The target was the prohead protease of Clostridium, or possibly a single domain of it. Its site consisted of strands and adjoining loops, where acidic side chains lay among hydrophobic ones. The starting design, a helical minibinder of 68 residues, met this surface mainly through its second helix, with further contacts from its fourth. All structures and binding outcomes described here were computed rather than measured.

Target sequence: MVNIKKLMKDTLSDTEILNLTADKKVYFLHAENPKQPYIEYEIFDENGEEWAENKEIATNYYVQVDIFSKTDYTNLENKIKEIMTNAGFNRSMCADLYENDTQLFHKAMRFFITLNND

Starting binder sequence: DELFEKLERVMKNPKGRRILRKFSMRRYPEYYGSGLSPRDVYELALELIKENPKAMENQLRQILEAIQ

Modelled complex:
């Protein structure tokens, strides 16, 4: 049922990703007082991909990973892309942003994956 | 109706506004630099309600669960 949230947490908790973060962990939706660089993840949409007998048998999940950093995040960005792709996620879009409140660079990275329902 | 009520509740909460802002990311160059203001987030949410109300409902539900 809520496997996508666990999948995101497990996937992003790869040692190579965590070693590039200050707090050695990843945050769901909103990090409270994190040390940069840090990562947040969220699931922003889901919809049916495949049906049989009016029953949804595969679901598309649309997710986002956010990097917040005061310095260059190229290594962290590349590692996230590699790990997410290896886990079966497909890249869709990304954006380079800036957070005026915290004065941090912000990379938003979107992915999607289709999972079979049990 | 219920969807707009949920949006209003999210926009009244600073944590909720921040989370919704992340969901509202666009591919437009104007998001380089400063990013989205609270008004931008609200207007984009109204657009998404028109285009894909199910996605907006899913986003708002997640946020309300997180801030409650």
């Amino acid at each position: 049922m809520v496997n996508i949230k666990k999948l995101m947490k497990d996937t992003l908790s790869d040692t190579e990703i965590l070693n590039l973060t200050a707090d050695k962990k990843v945050y769901f939706l909103h990090a409270e007082n994190p040390k940069q660089p840090y990562i947040e993840y969220e699931i922003f949409d889901e919809n049916g991909e495949e049906w049989a007998e009016n029953k949804e048998i595969a679901t598309n999940y649309y997710v986002q990973v956010d990097i917040f950093s005061k310095t260059d995040y190229t290594n962290l960005e590349n590692k996230i892309k590699e790990i997410m792709t290896n886990a079966g996620f497909n890249r869709s879009m990304c954006a380079d942003l800036y957070e005026n409140d915290t004065q941090l660079f912000h990379k938003a990275m979107r992915f999607f994956i289709t999972l079979n329902n049990d | 109706d219920e969807l707009f009520e949920k949006l209003e509740r999210v926009m009244k909460n600073p944590k909720g506004r921040r989370i919704l802002r992340k969901f509202s990311m666009r591919r437009y160059p104007e998001y380089y630099g400063s990013g989205l203001s609270p008004r931008d987030v609200y207007e984009l949410a109204l657009e998404l309600i028109k285009e894909n109300p199910k996605a907006m409902e899913n986003q708002l539900r997640q946020i309300l669960e997180a801030i409650q």

Mutation positions refer to the binder. Each mutant was made from, and compared with, the current lead, which was initially the starting design.

## Mutant 1: K54→E

With K54→E, predicted affinity stayed about the same. Neither residue made steady contact with the target from this position in helix 4, which probably explains why reversing the charge mattered little. Binder Y31 lost its contact with target L97, and the mutation was not retained.

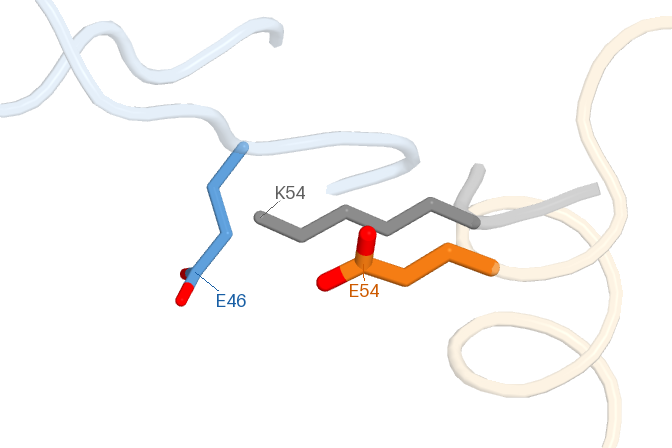
K54→E near target E46, with the old side chain in gray, the new one in orange and target residues in blue. These views use one predicted model apiece and draw its polar contacts as dashes; the text goes by what most predictions agree on, which may be fewer bonds.

## Mutant 2: I19→V, R21→K, F23→N, Y32→F

This mutant was predicted to be a far worse binder than the current lead, and it could not be placed reliably on the target. In helix 2, I19 had rested against target L29 and H30, R21 had paired with E99, and F23 had covered L29, E42 and F44. Loop residue Y32 had only grazed target L97. Smaller side chains at 19 and 23 may have exposed hydrophobic surface, although no mutation was isolated.

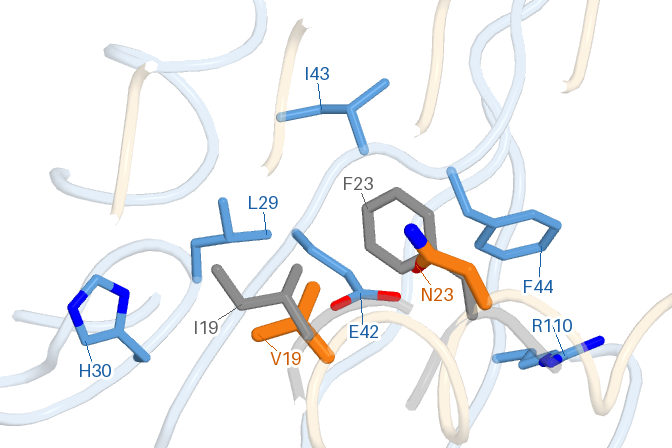
F23→N and I19→V with target L29, H30, E42 and F44.

## Mutant 3: S24→A, N58→Q

Modelled binding was severely impaired by S24→A with N58→Q, and no dependable complex emerged. S24, in helix 2, had only brushed target R110, while N58, in helix 4, had no stable partner. These contacts did not explain the loss.

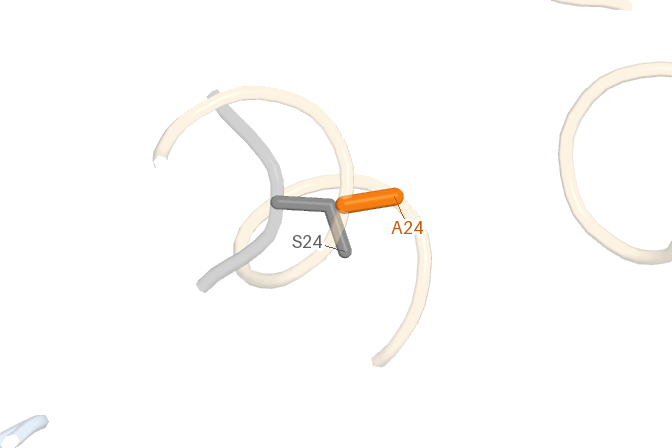
S24→A, with no target residue close enough to be drawn.

## Mutant 4: K22→W, F23→L

Predicted engagement faded sharply with K22→W and F23→L, leaving the binding geometry uncertain. K22 had formed salt bridges with target E40 and E42 and a hydrogen bond to the backbone of L29. Bulky, uncharged tryptophan could not supply those salt bridges, a plausible cause, though leucine may also have contributed.

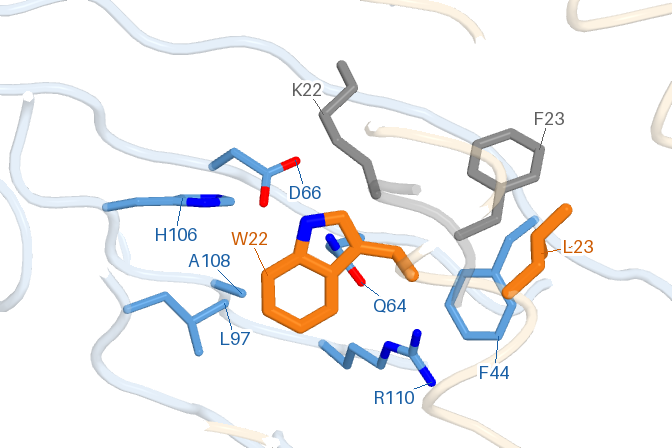
K22→W and F23→L with target F44, Q64, D66 and R110.

## Mutant 5: M25→R, Y32→F

When M25→R was combined with Y32→F, expected affinity fell steeply and no reliable pose remained. M25, in helix 2, had lain against target A108. Arginine may have brought charge to a nonpolar spot near target R110, but its effect could not be separated from that of Y32→F.

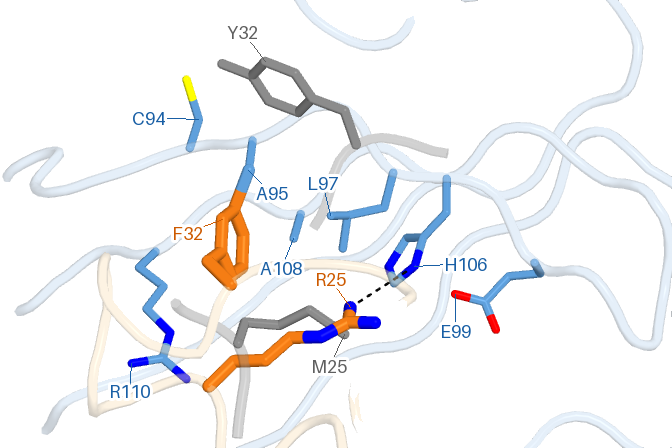
M25→R and Y32→F with target A95, L97, A108 and R110.

## Mutant 6: K22→N, R27→L

The K22→N, R27→L mutant was computed to bind much worse than the current lead, with no trustworthy placement. Short, neutral asparagine could not reproduce the lysine's salt bridges to target E40 and E42, again suggesting a need for positive charge. R27, also in helix 2, had leaned on target M93, and its replacement may have shared responsibility.

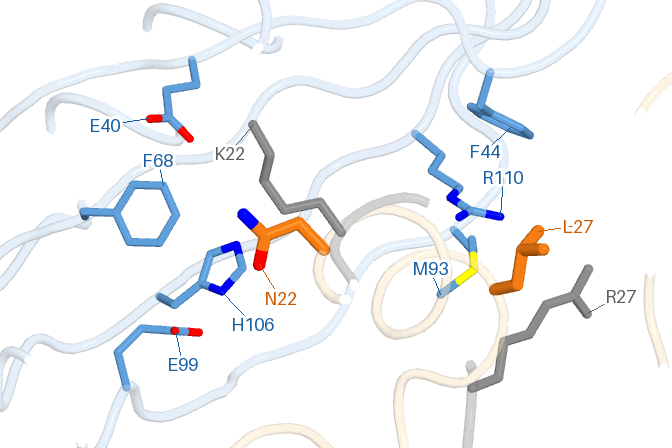
K22→N and R27→L, laid onto the earlier design's pose, with target E40, M93 and R110.

## Mutant 7: Q59→N

Predicted binding improved with Q59→N, which became the current lead. The asparagine, in helix 4, preserved the hydrogen bond to the backbone of target F44 and also packed against that residue. Binder N52 gained a hydrogen bond to target D45, while binder Y31 left target L97. The shorter amide probably allowed a closer fit against the strand.

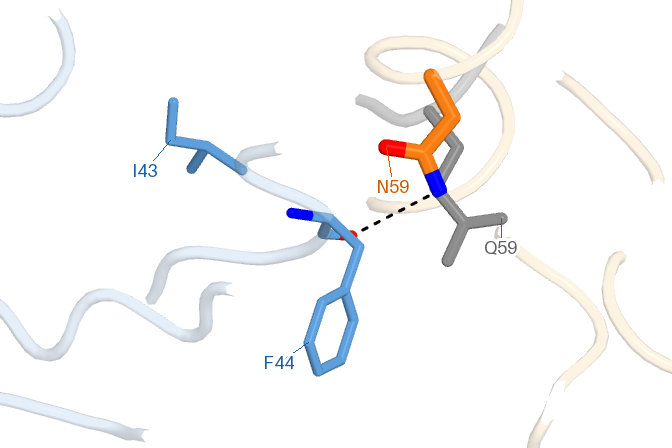
Q59→N with target I43 and F44.

## Mutant 8: R18→N, Q62→N

Modelled engagement weakened greatly with R18→N and Q62→N, and the complex was no longer placed with confidence. R18, in helix 2, had stacked against and hydrogen-bonded to target H30 while pairing with E40. Q62, in helix 4, had bonded to the backbone of target I43. Both asparagines may have been too short, and the first also removed a complementary charge.

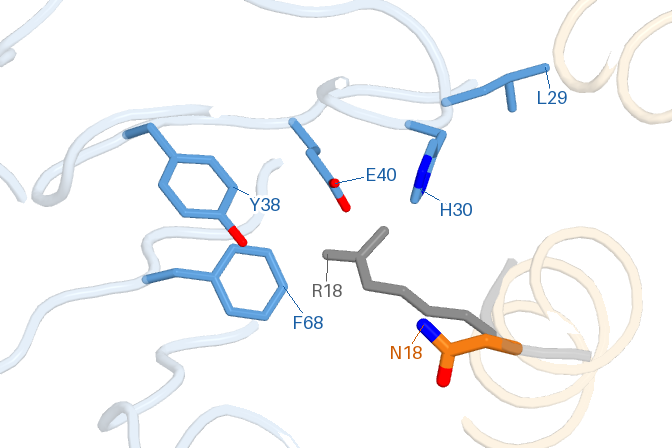
R18→N with target L29, H30 and E40.

## Mutant 9: R26→F, A66→F

With R26→F and A66→F, predicted affinity increased, and both were carried forward. R26, in helix 2, had lacked a steady partner, whereas F26 settled against target M93, C94, A95, A108 and R110. In helix 4, F66 packed against target L29 and H30, where alanine had scarcely reached L29. Binder M25 traded target R110 for L97 and H106, and binder Y32 met target A95. Burial of nonpolar surface probably drove the gain, though each ring's share was unknown.

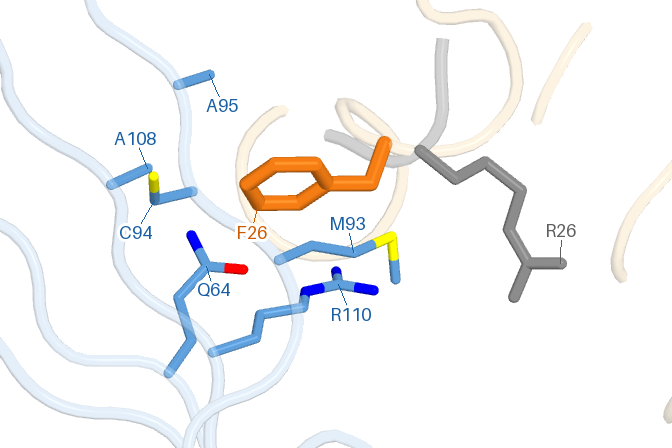
R26→F with target M93, C94, A95, A108 and R110.

## Mutant 10: K15→Q, I19→R, F66→H

This combination was predicted to make a far poorer binder than the current lead, without a credible pose. K15, in helix 2, had formed a salt bridge with target E32, which glutamine could not maintain. I19 and F66 had both covered target L29 and H30, so their more polar replacements may have disrupted a shared patch.

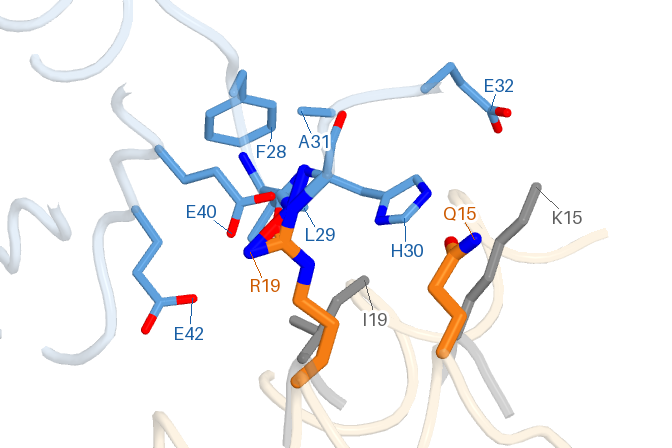
I19→R and K15→Q with target L29, H30 and E32.

## Mutant 11: Y32→K, G35→N, A55→M

Computed binding improved with Y32→K, G35→N and A55→M, and this mutant became the current lead. In the binder's loop, K32 gave up the tyrosine's contact with target A95, but N35 formed a hydrogen bond to target N100 that glycine had lacked. In helix 4, M55 packed against target D45, which alanine had hardly touched. These additions apparently outweighed the losses, which included the contacts of binder N59 with target F44.

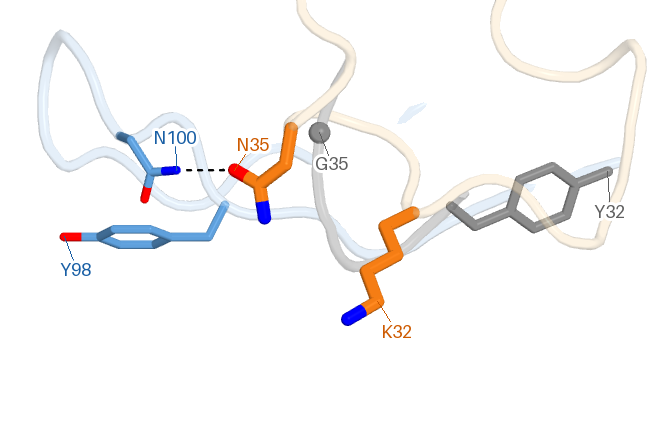
Y32→K and G35→N with target Y98 and N100, the old binder laid onto the new pose.

## Mutant 12: M25→E, F26→R, N35→P, M55→V

Predicted engagement fell drastically with these mutations, and no reliable complex was found. Charged residues replaced M25 and F26, which had covered the largely nonpolar target surface around A95, L97 and A108. Proline lacked the amide that had bonded to target N100, and valine had less reach toward D45. Earlier leads had tolerated R26, so that reversion alone was an unlikely explanation.

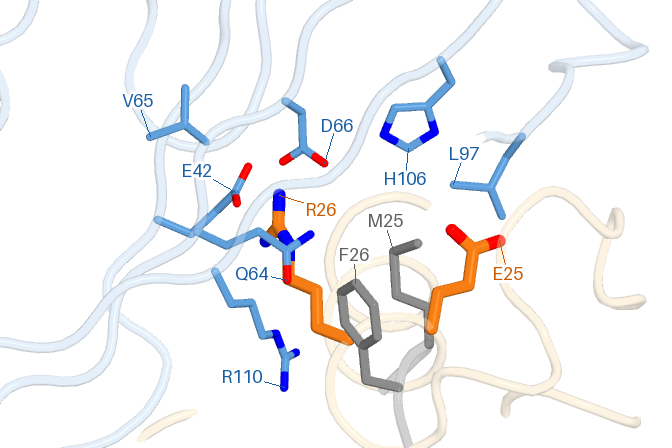
F26→R and M25→E, laid onto the earlier design's pose, with target Q64, L97, H106 and R110.

## Mutant 13: N58→R

With N58→R, expected affinity held about level, and the current lead stood. Arginine formed a salt bridge with target E46, where asparagine had made no steady contact. Binder N59 regained target F44, and binder Q62 met target L29. These additions brought no clear benefit, perhaps because an exposed salt bridge competes with water.

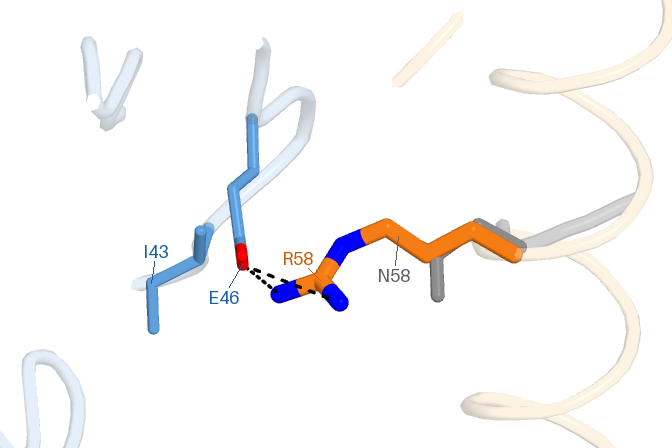
N58→R with target I43 and E46.

## Mutant 14: R21→H, F26→S, N35→F, N52→E

This mutant was modelled as a much weaker binder than the current lead. H21 barely reached target E99, losing the salt bridge, and S26 retained only R110 from the phenylalanine's broad footprint. F35 rested on target N100 without a hydrogen bond, while loop residue E52 lost a marginal contact with target D45. The emptied space at 26 was one plausible cause among several.

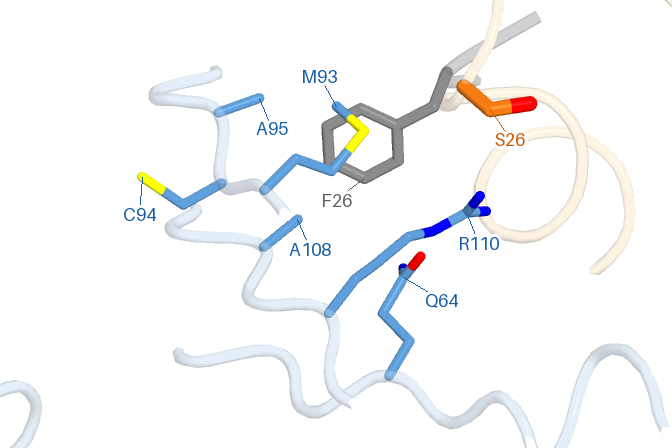
F26→S with target M93, A95, A108 and R110.

## Mutant 15: F23→Y, F26→E, N35→R, M55→Y

Predicted binding was heavily impaired in this mutant, whose placement was uncertain. E26 put a carboxylate where the ring had covered mostly nonpolar target residues, and Y23 added a hydroxyl near target L29, E42 and F44. Larger side chains also replaced the partners of target N100 and D45. Any of these changes could have contributed.

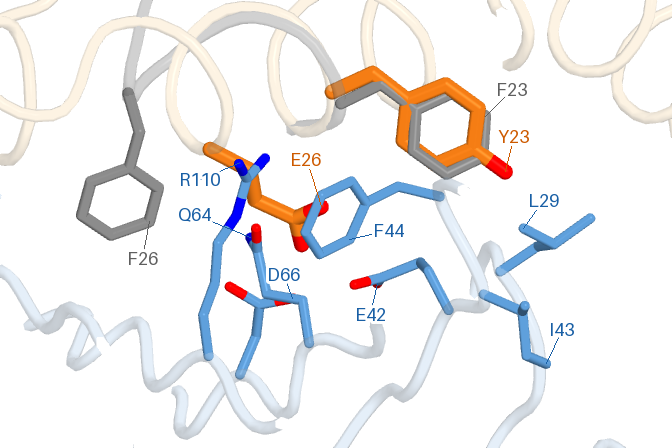
F26→E and F23→Y, laid onto the earlier design's pose, with target L29, E42, F44 and R110.

## Mutant 16: F23→M, Y31→P, L48→Q, N58→R

Modelled engagement strengthened with these mutations, and all were retained. M23 kept the contact with target F44 and the hydrogen bond from its own backbone to R110, but released L29 and E42. Loop residue P31 just grazed target L97, and position 48, in helix 3, remained out of contact. R58 paired with target E46 and bonded to the backbone of I43. Binder N59 recovered target F44 and binder Q62 reached target F28, while K22 lost a backbone hydrogen bond to target R110. Because N58→R alone had been neutral, the gain probably depended on the accompanying mutations.

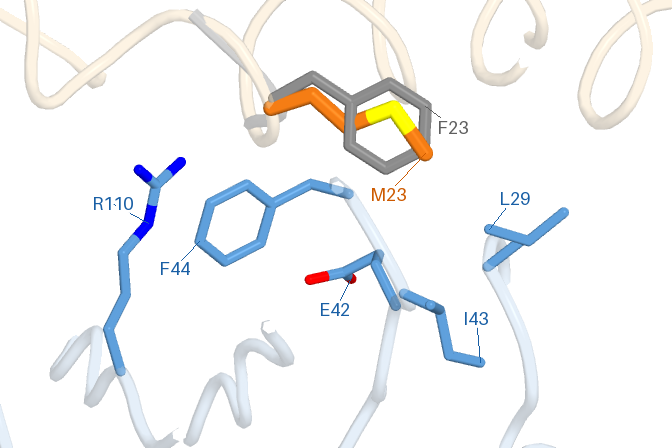
F23→M with target L29, E42, F44 and R110.

## The final design and its interface

Mutant 16 was the best design overall, with a confidently modelled interface and far better predicted binding than the starting design.

Final binder sequence: DELFEKLERVMKNPKGRRILRKMSMFRYPEPKGSNLSPRDVYELALEQIKENPKMMERNLRQILEFIQ

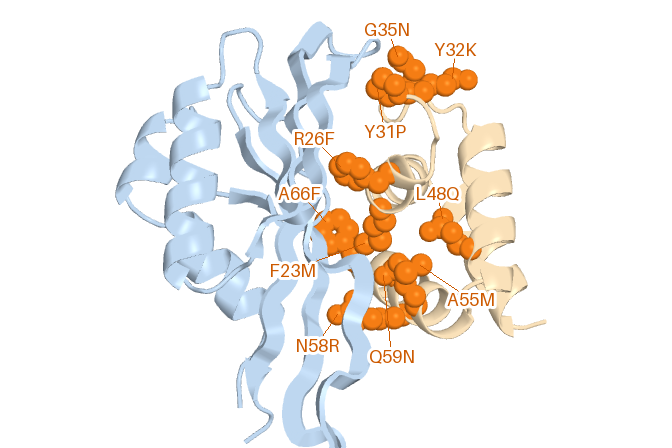
The final complex, with the target in pale blue, the binder in pale orange and side chains differing from the start as orange spheres.

The predictions favored long, basic side chains along binder helix 2, with K15 facing target E32, R18 and K22 facing E40 and E42, and R21 facing E99. They also favored hydrophobic cover: I19 and F66 over target L29 and H30, M23 on F44, and M25 and F26 across the patch around A95, L97 and A108. At the margins, binder N59, Q62 and R58 bonded to the target backbone at F44 and I43, N35 bonded to target N100, and M55 packed against target D45.

Designs that neutralized the basic residues, or put charged or small polar side chains at 19, 25 or 26, fared poorly in the predictions. Those mutations always came in combinations, so the case for avoiding each remained an inference.